The target is UPF0235 protein TRIP_B170079 from Desulfatiglans.

Target sequence: MKRSEATPSTILRIKVIPRSSCNQLAGVEGGLLKIKLTAPPVDGKANKALCHFLADLFGKPQTAVTILNGEKGRLKTIRIAEMTSEKADRMIRESMEATR

Starting binder sequence: GDDDDDDDEDDRREYEFFEFFNRYLQEYIEQNGDSEEAVEYFAEISRRADDMTAEEFEEFIRNR

A model of the two together, with the target as the first chain:
């Protein structure tokens, strides 16, 4: 039984770049992960698209992705459950290299 | 020009609030753990912050 162990999580700082041609990573700037979304960063639609994109990126269910701050803004704080910050950073870098 | 009017000032204020919120969040998690209660707490204060300036939010957090 391993459920009693603490499960690592990471907090990501996200800047959404709206009205893009596709959903994709756009780089890291000042500790902010920039993410292009086709939708504007308003109400729940862009937030749902963002959470789905991040869940796919990290191989996590959407329930593992929670918006802690910035539901209405372009700067968002996102929690990813069952993910270390070191692993998240590595996966982000590898994904950007694959896109470039 | 367009560079000075809109996005820089809004981005700067948004960045300042964002950095303050994230620092507060990190300290809270270190002291209290990463839990569903912490997530609910931050969702609530973030929602209240929608109606505040960064200065008002700082005072709100400091006085809680």
């Amino acid at each position: 039984m391993k459920r009693s162990e603490a499960t690592p999580s990471t907090i990501l700082r996200i800047k959404v770049i709206p009205r893009s041609s596709c959903n994709q990573l756009a780089g890291v700037e000042g500790g902010l992960l920039k993410i292009k979304l086709t939708a504007p960063p308003v109400d729940g639609k862009a937030n749902k698209a963002l959470c789905h994109f991040l869940a796919d990126l990290f191989g996590k269910p959407q329930t593992a992705v929670t918006i802690l701050n910035g539901e209405k803004g372009r700067l968002k704080t996102i929690r990813i459950a069952e993910m270390t910050s070191e692993k998240a950073d590595r996966m982000i870098r590898e994904s950007m290299e694959a896109t470039r | 020009g367009d560079d000075d009017d809109d996005d820089d000032e809004d981005d700067r204020r948004e960045y300042e609030f964002f950095e303050f919120f994230n620092r507060y969040l990190q300290e809270y998690i270190e002291q209290n753990g990463d839990s569903e209660e912490a997530v609910e707490y931050f969702a609530e204060i973030s929602r209240r912050a929608d109606d505040m300036t960064a200065e008002e939010f700082e005072e709100f957090i400091r006085n809680r």

All structures and changes in binding described here are predictions, not measurements.

## Design 1: E14Y, F18H, F42G, A43S

After E14Y, F18H, F42G and A43S, the binder is predicted to hold the target far more loosely than the template does. The template, meaning the best design so far, remains the starting binder.

The variant has no reliable bound structure, so the old contacts are our only clues. On the binder's first helix, E14 hydrogen-bonds to the backbone of target R74 and L75, while F18 rests against target R13, L32, L75, K76 and T77. Tyrosine and histidine may suit these sites poorly, and glycine could weaken the second helix, but we can't separate the effects.

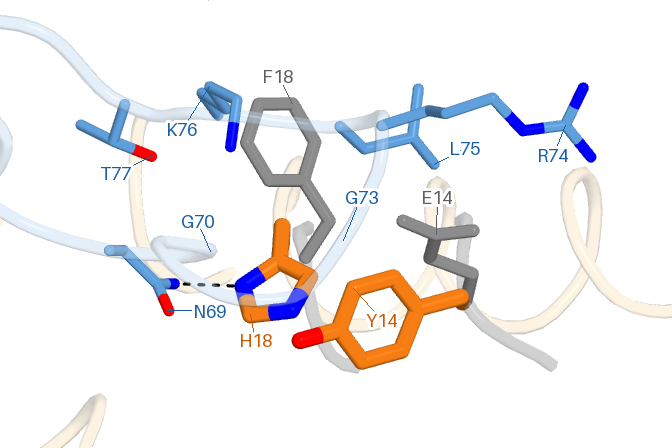
F18H and E14Y near target N69, R74, L75, K76 and T77, with old side chains in gray, new ones in orange and target residues in blue. Throughout, dashed lines are the polar contacts of just the one model drawn; the text follows the consensus of the predictions, so the two can differ.

## Design 2: E14I, E19V, F42D, S46N

For the variant with E14I, E19V, F42D and S46N, we'd expect binding to be much weaker than the template's.

No convincing complex emerges. Isoleucine and valine cannot reproduce E14's hydrogen bonds or E19's salt bridge to target R13. On the second helix, F42D puts a charge near the target's hydrophobic L68, and S46N alters a hydrogen-bond partner of target N69. Any of these could contribute.

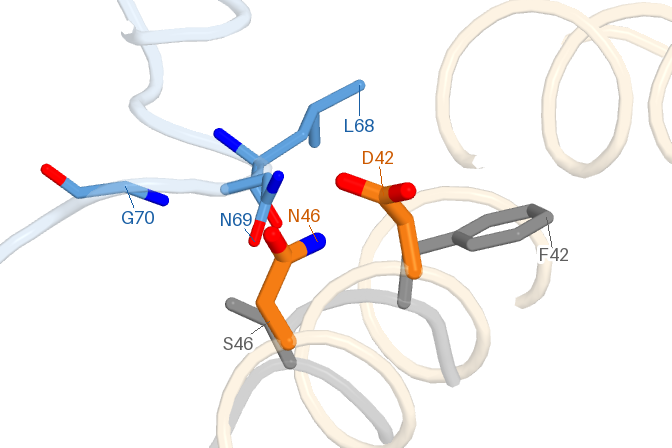
S46N and F42D near target L68, N69 and G70, with the variant laid onto the template's pose.

## Design 3: E44D

What E44D does to predicted binding, relative to the template, is essentially nothing.

Position 44 is on the second helix, and neither side chain makes lasting contact with the target. Shortening it while keeping its charge leaves the interface little to respond to. The template stays as it is.

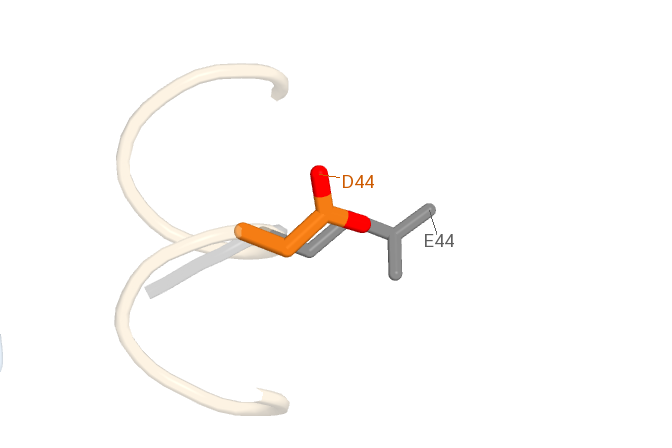
E44D, with no target residue close enough to be drawn.

## Design 4: A43K

If A43K is introduced, the predicted verdict is improved binding, and this design becomes the template.

Alanine at this second-helix position only grazes target L68. Lysine reaches target I67 as well, but both contacts are faint and do little to explain the gain. Adding a positive charge to a very acidic binder might help, though that is a guess.

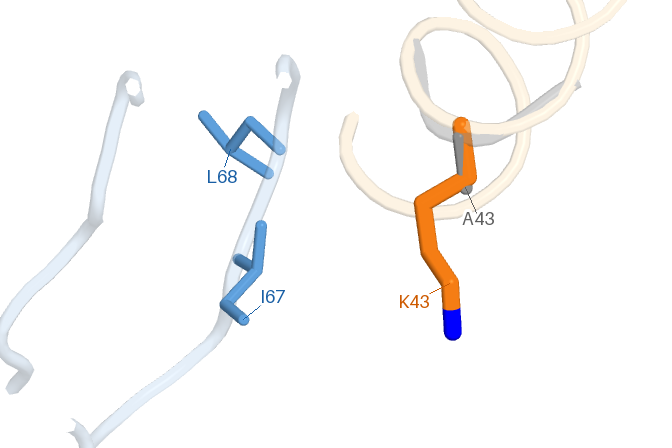
A43K beside target I67 and L68.

## Design 5: N22S

As a variant of the template, N22S is predicted to be a weaker binder, so it is dropped.

N22, on the first helix, lies against target R13 and hydrogen-bonds to target T77. Serine keeps both interactions, and binder L25 even gains contact with T77, so the contacts offer no clear cause. Asparagine may simply fill this polar site better.

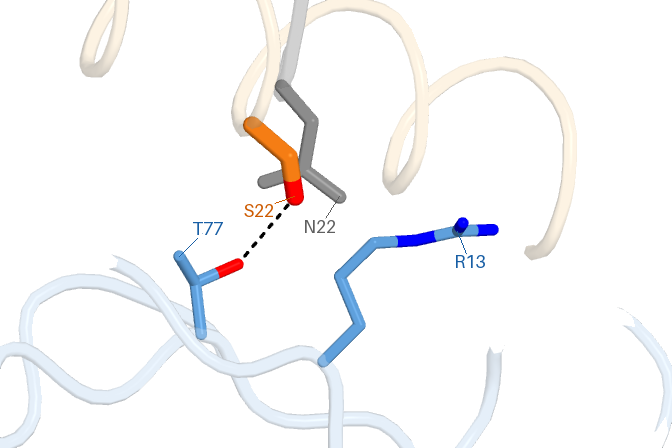
N22S beside target R13 and T77.

## Design 6: F18I, F21Y, D34Y, V39A

For the complex, the combination of F18I, F21Y, D34Y and V39A is predicted to be strongly affinity-reducing, and it is not kept.

The variant cannot be placed on the target with confidence. It reshapes F18 and adds a hydroxyl to F21, which lies against target N69. It also removes loop residue D34's hydrogen bond to target S9 and salt bridge to target R79, and trims V39, which touches target L68 and R79. The damage could be spread across the interface.

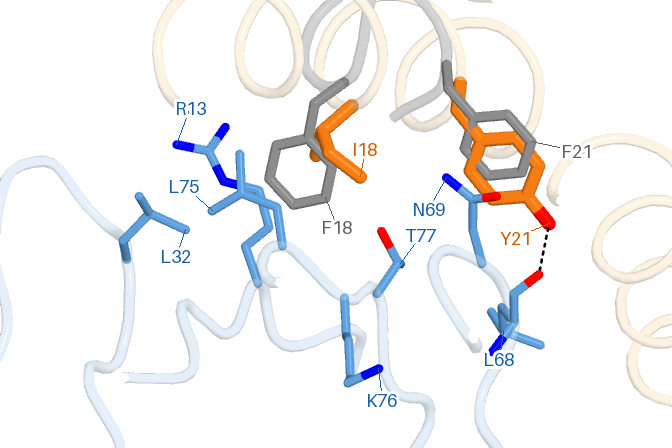
F18I and F21Y near target R13, L32, L68, N69, L75, K76 and T77.

## Design 7: L25K, D34L

After L25K and D34L, the modelled binder grips the target far more loosely than the template does, and both mutations are discarded.

There is no dependable bound pose. L25, on the first helix, covers target I11 and L68, a greasy patch where lysine's charge would probably be costly. Leucine at 34 cannot make aspartate's polar bonds to target S9 and R79. Either mismatch might be enough.

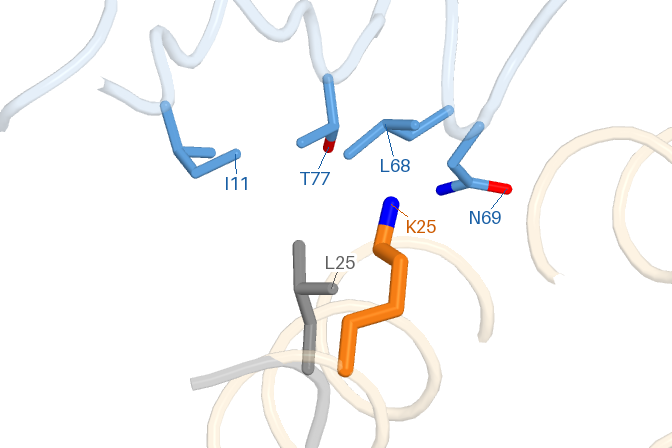
L25K near target I11, L68, N69 and T77.

## Design 8: F17Y

For the F17Y variant, we'd expect binding on par with the template's, and F17 stays.

On the first helix, F17 only brushes target N69. Tyrosine sits against that residue and hydrogen-bonds to it. A new hydrogen bond need not pay off, perhaps because both partners must give up bonds to water to form it.

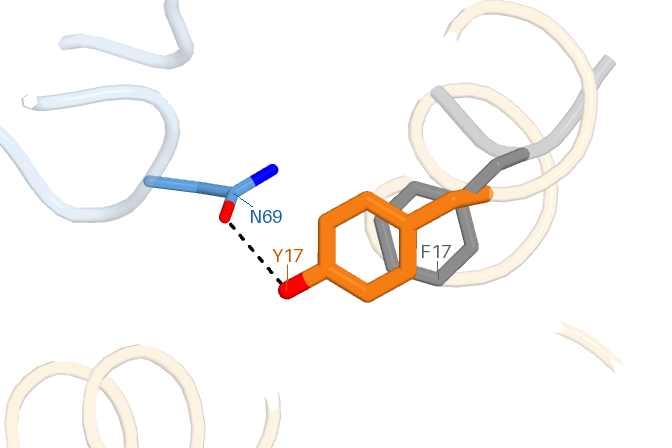
F17Y beside target N69.

## Design 9: D3E

The D3E mutation does essentially nothing to predicted binding, so the template is unchanged.

Position 3 is in the binder's acidic N-terminal stretch. Neither aspartate nor glutamate settles against the target, and the charge is the same, which fits the neutral result.

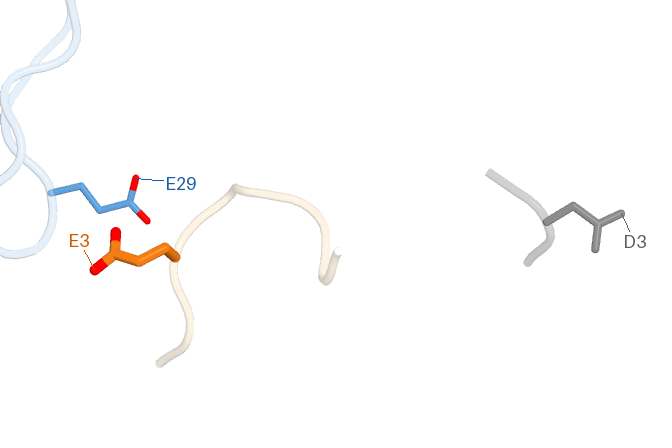
D3E and target E29, with the old binder laid onto the new pose.

## Design 10: F42I

If F42I is introduced, the predicted verdict is no real change in binding, and the template keeps F42.

Phenylalanine makes only glancing contact with target L68, whereas isoleucine nestles against it. The two aliphatic side chains are a natural match, but the closer fit brings no clear benefit here.

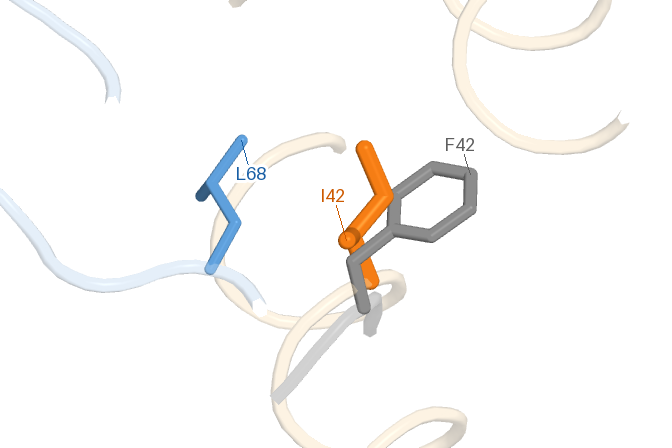
F42I beside target L68.

## Design 11: G1S, D4P, F18M, L25W

As a variant of the template, the design with G1S, D4P, F18M and L25W is predicted to be a stronger binder. All four mutations carry forward.

Positions 1 and 4 make no lasting target contact before or after. M18 keeps phenylalanine's contacts with target R13 and L32 but gives up L75, K76 and T77. W25 still covers target I11 and L68, and its larger ring reaches R79. Nearby, binder F17 settles against target N69, and binder N22 against target I11 and T77.

A flexible methionine and a broad tryptophan may let the first helix seat better, but no single mutation can claim the gain.

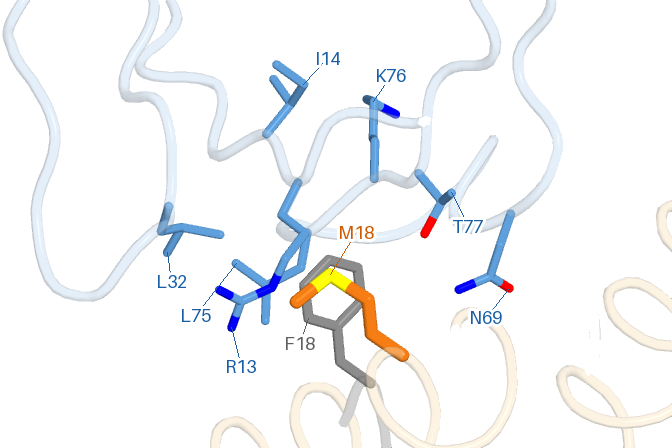
F18M among target R13, L32, L75, K76 and T77.

## Design 12: W25A, S46Q

For the complex, W25A with S46Q is predicted to be a strongly affinity-reducing change, so the template stands.

No trustworthy complex is found. Alanine is too small to replace tryptophan's coverage of target I11, L68 and R79. Glutamine may be too long for the spot where S46 hydrogen-bonds to target N69. Both are plausible causes.

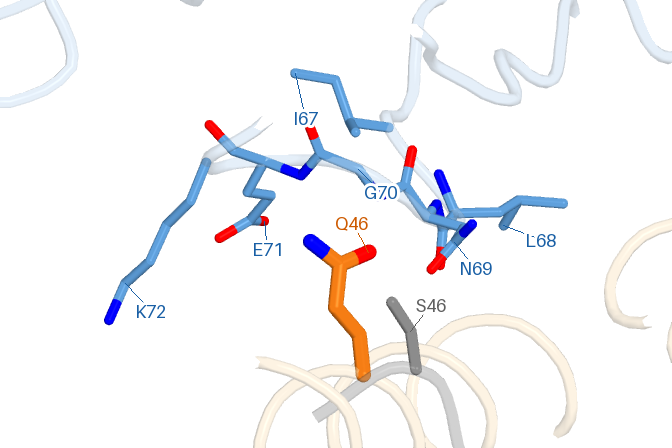
S46Q near target L68, N69, G70 and K72.

## Design 13: D11E, D34E

After D11E and D34E, the binder is predicted to hold the target about as tightly as the template does. Neither is adopted.

On the first helix, position 11 trades a salt bridge with target R74 for one with target K15. E34 keeps aspartate's bonds to target S9 and R79. At these sites, charge appears to matter more than exact length.

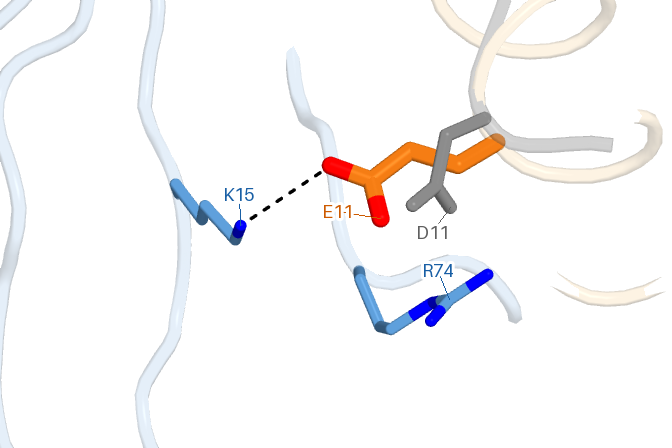
D11E beside target K15 and R74.

## Design 14: F17R, E19A, N22F, K43R

For the variant with F17R, E19A, N22F and K43R, we'd expect weaker binding than the template's, and it is set aside.

R17 only skims target N69, and A19 loses the salt bridge to target R13. F22 lies against target I11 and R13 but lacks the hydrogen bond to T77. Binder F21 also loses contact with target L68.

There are gains: R43 touches target T66 and forms a salt bridge with E71, while binder D51 pairs with target K72. They apparently fail to offset the losses along the first helix.

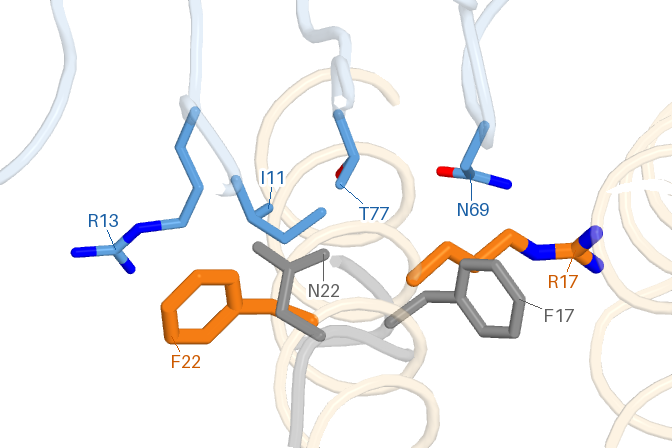
N22F and F17R near target I11, R13, N69 and T77.

## Design 15: V39R

What V39R does to predicted binding is reduce it sharply, so V39 stays.

The variant has no credible bound pose. Valine on the second helix fits against target L68 and R79. Arginine brings much more bulk and a positive charge next to R79, so crowding and repulsion are both likely explanations.

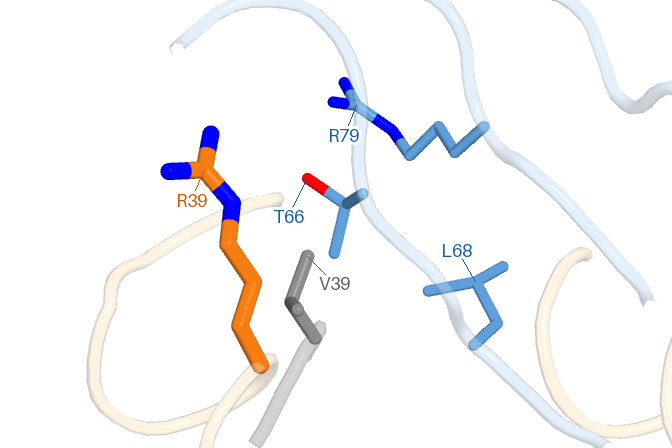
V39R near target T66, L68 and R79.

## Design 16: E14A, M18W, E19A, V39N

If E14A, M18W, E19A and V39N are introduced, the predicted verdict is severe impairment, and the template is retained.

The binder's position on the target becomes uncertain. The alanines remove the carboxylates that engage target R13 and the backbone of R74 and L75. Tryptophan may crowd methionine's site by target R13 and L32, while N39 puts a polar group near target L68. Their individual costs are unknown.

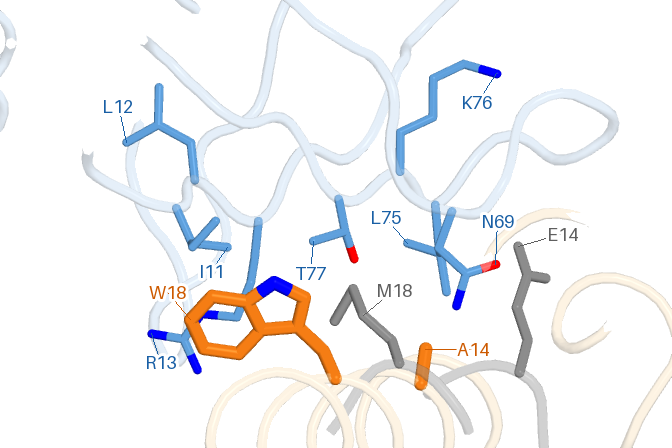
M18W and E14A near target R13, L75, K76 and T77.

## Design 17: E14D, F42N, K43Q, S46D

As a variant of the template, the design with E14D, F42N, K43Q and S46D is predicted to be a far weaker binder, and it goes no further.

With no reliable complex, we can only infer why. D14 may be too short to reach the target backbone at R74 and L75. N42 removes a hydrophobic neighbor of target L68, Q43 undoes the earlier lysine gain, and D46 puts a charge where serine bonds to target N69.

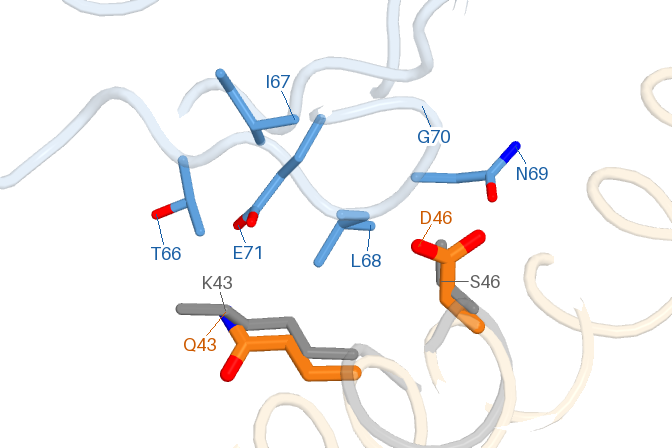
S46D and K43Q near target I67, L68, N69 and E71, with the variant laid onto the template's pose.

## Design 18: D2P, F42I

For the complex, D2P with F42I is predicted to be affinity-enhancing, and the pair enters the template.

Position 2 stays clear of the target, while I42 again turns a faint contact with target L68 into a firm one. Binder D50 gains a salt bridge to target K72, although W25 loses contact with target R79 and V39 with target L68.

F42I alone was neutral on an earlier template. The gain could therefore come from the proline, from the pairing, or from isoleucine fitting better alongside the mutations adopted since.

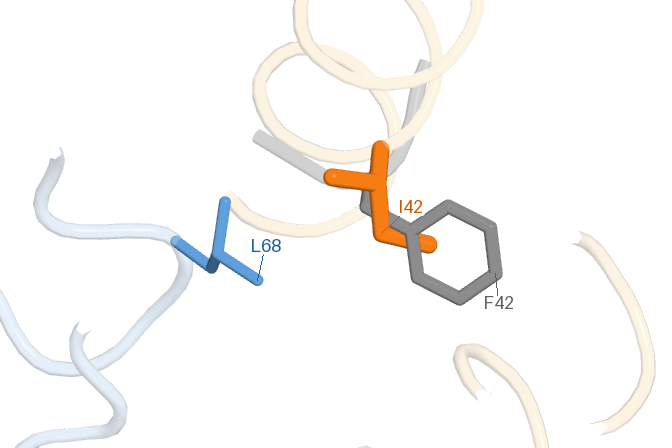
F42I beside target L68.

## Design 19: M18K

After M18K, the binder is predicted to hold the target far more loosely than the template does, so M18 stays.

No well-defined complex forms. In the template, methionine lies against target R13, L32 and L75. Lysine is similarly long and flexible, but it would probably carry a positive charge in between leucines and an arginine. This single mutation suggests that the site needs nonpolar chemistry as well as reach.

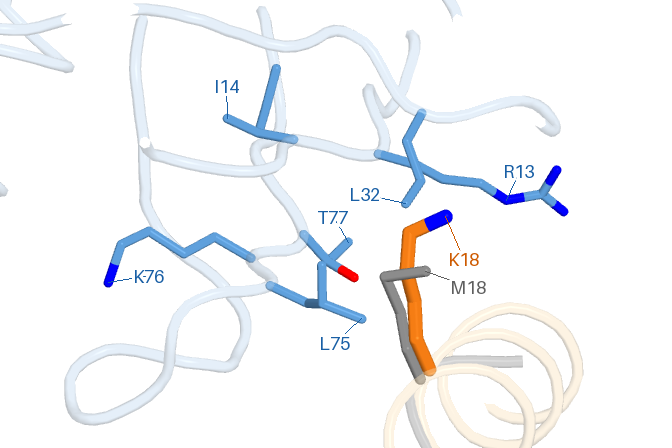
M18K near target R13, L32, L75, K76 and T77, with the variant laid onto the template's pose.

## What this target wants

The best design overall is design 18, which carries G1S, D2P, D4P, F18M, L25W, F42I and A43K. Its modelled interface is confident, and it is predicted to bind far better than the starting binder.

Final sequence: SPDPDDDDEDDRREYEFMEFFNRYWQEYIEQNGDSEEAVEYIKEISRRADDMTAEEFEEFIRNR

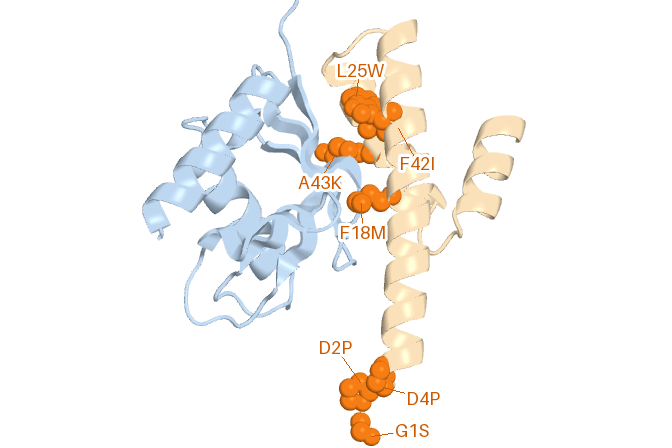
The final complex, with the target in pale blue, the binder in pale orange and side chains that differ from the start as orange spheres.

The predictions favor a binder that covers two hydrophobic patches. At target L32 and L75, it uses Y15 and a nonpolar residue at 18, where both methionine and phenylalanine fit. At target I11 and L68, it uses W25, with F21 and I42 also meeting L68. A compact V39 sits against target R79. Lysine is favored over alanine at binder position 43, although it makes no firm contact.

Around these patches, the models favor acidic binder residues facing the target's positive charges: D11 with R74, E19 with R13, D34 with R79 and D50 with K72. Glutamate serves about as well at 11 and 34. Binder N22 hydrogen-bonds to target T77 and is preferred to serine. Binder E14 bonds to the target backbone at R74 and L75, and S46 to target N69. Both look worth keeping, though they were only ever changed alongside other residues.

The clearest things to avoid are lysine at 18 and arginine at 39, each predicted to disrupt binding on its own. Mixed designs also caution against a charged or tiny residue at 25, polar residues at 42, and removing the acids that face the target.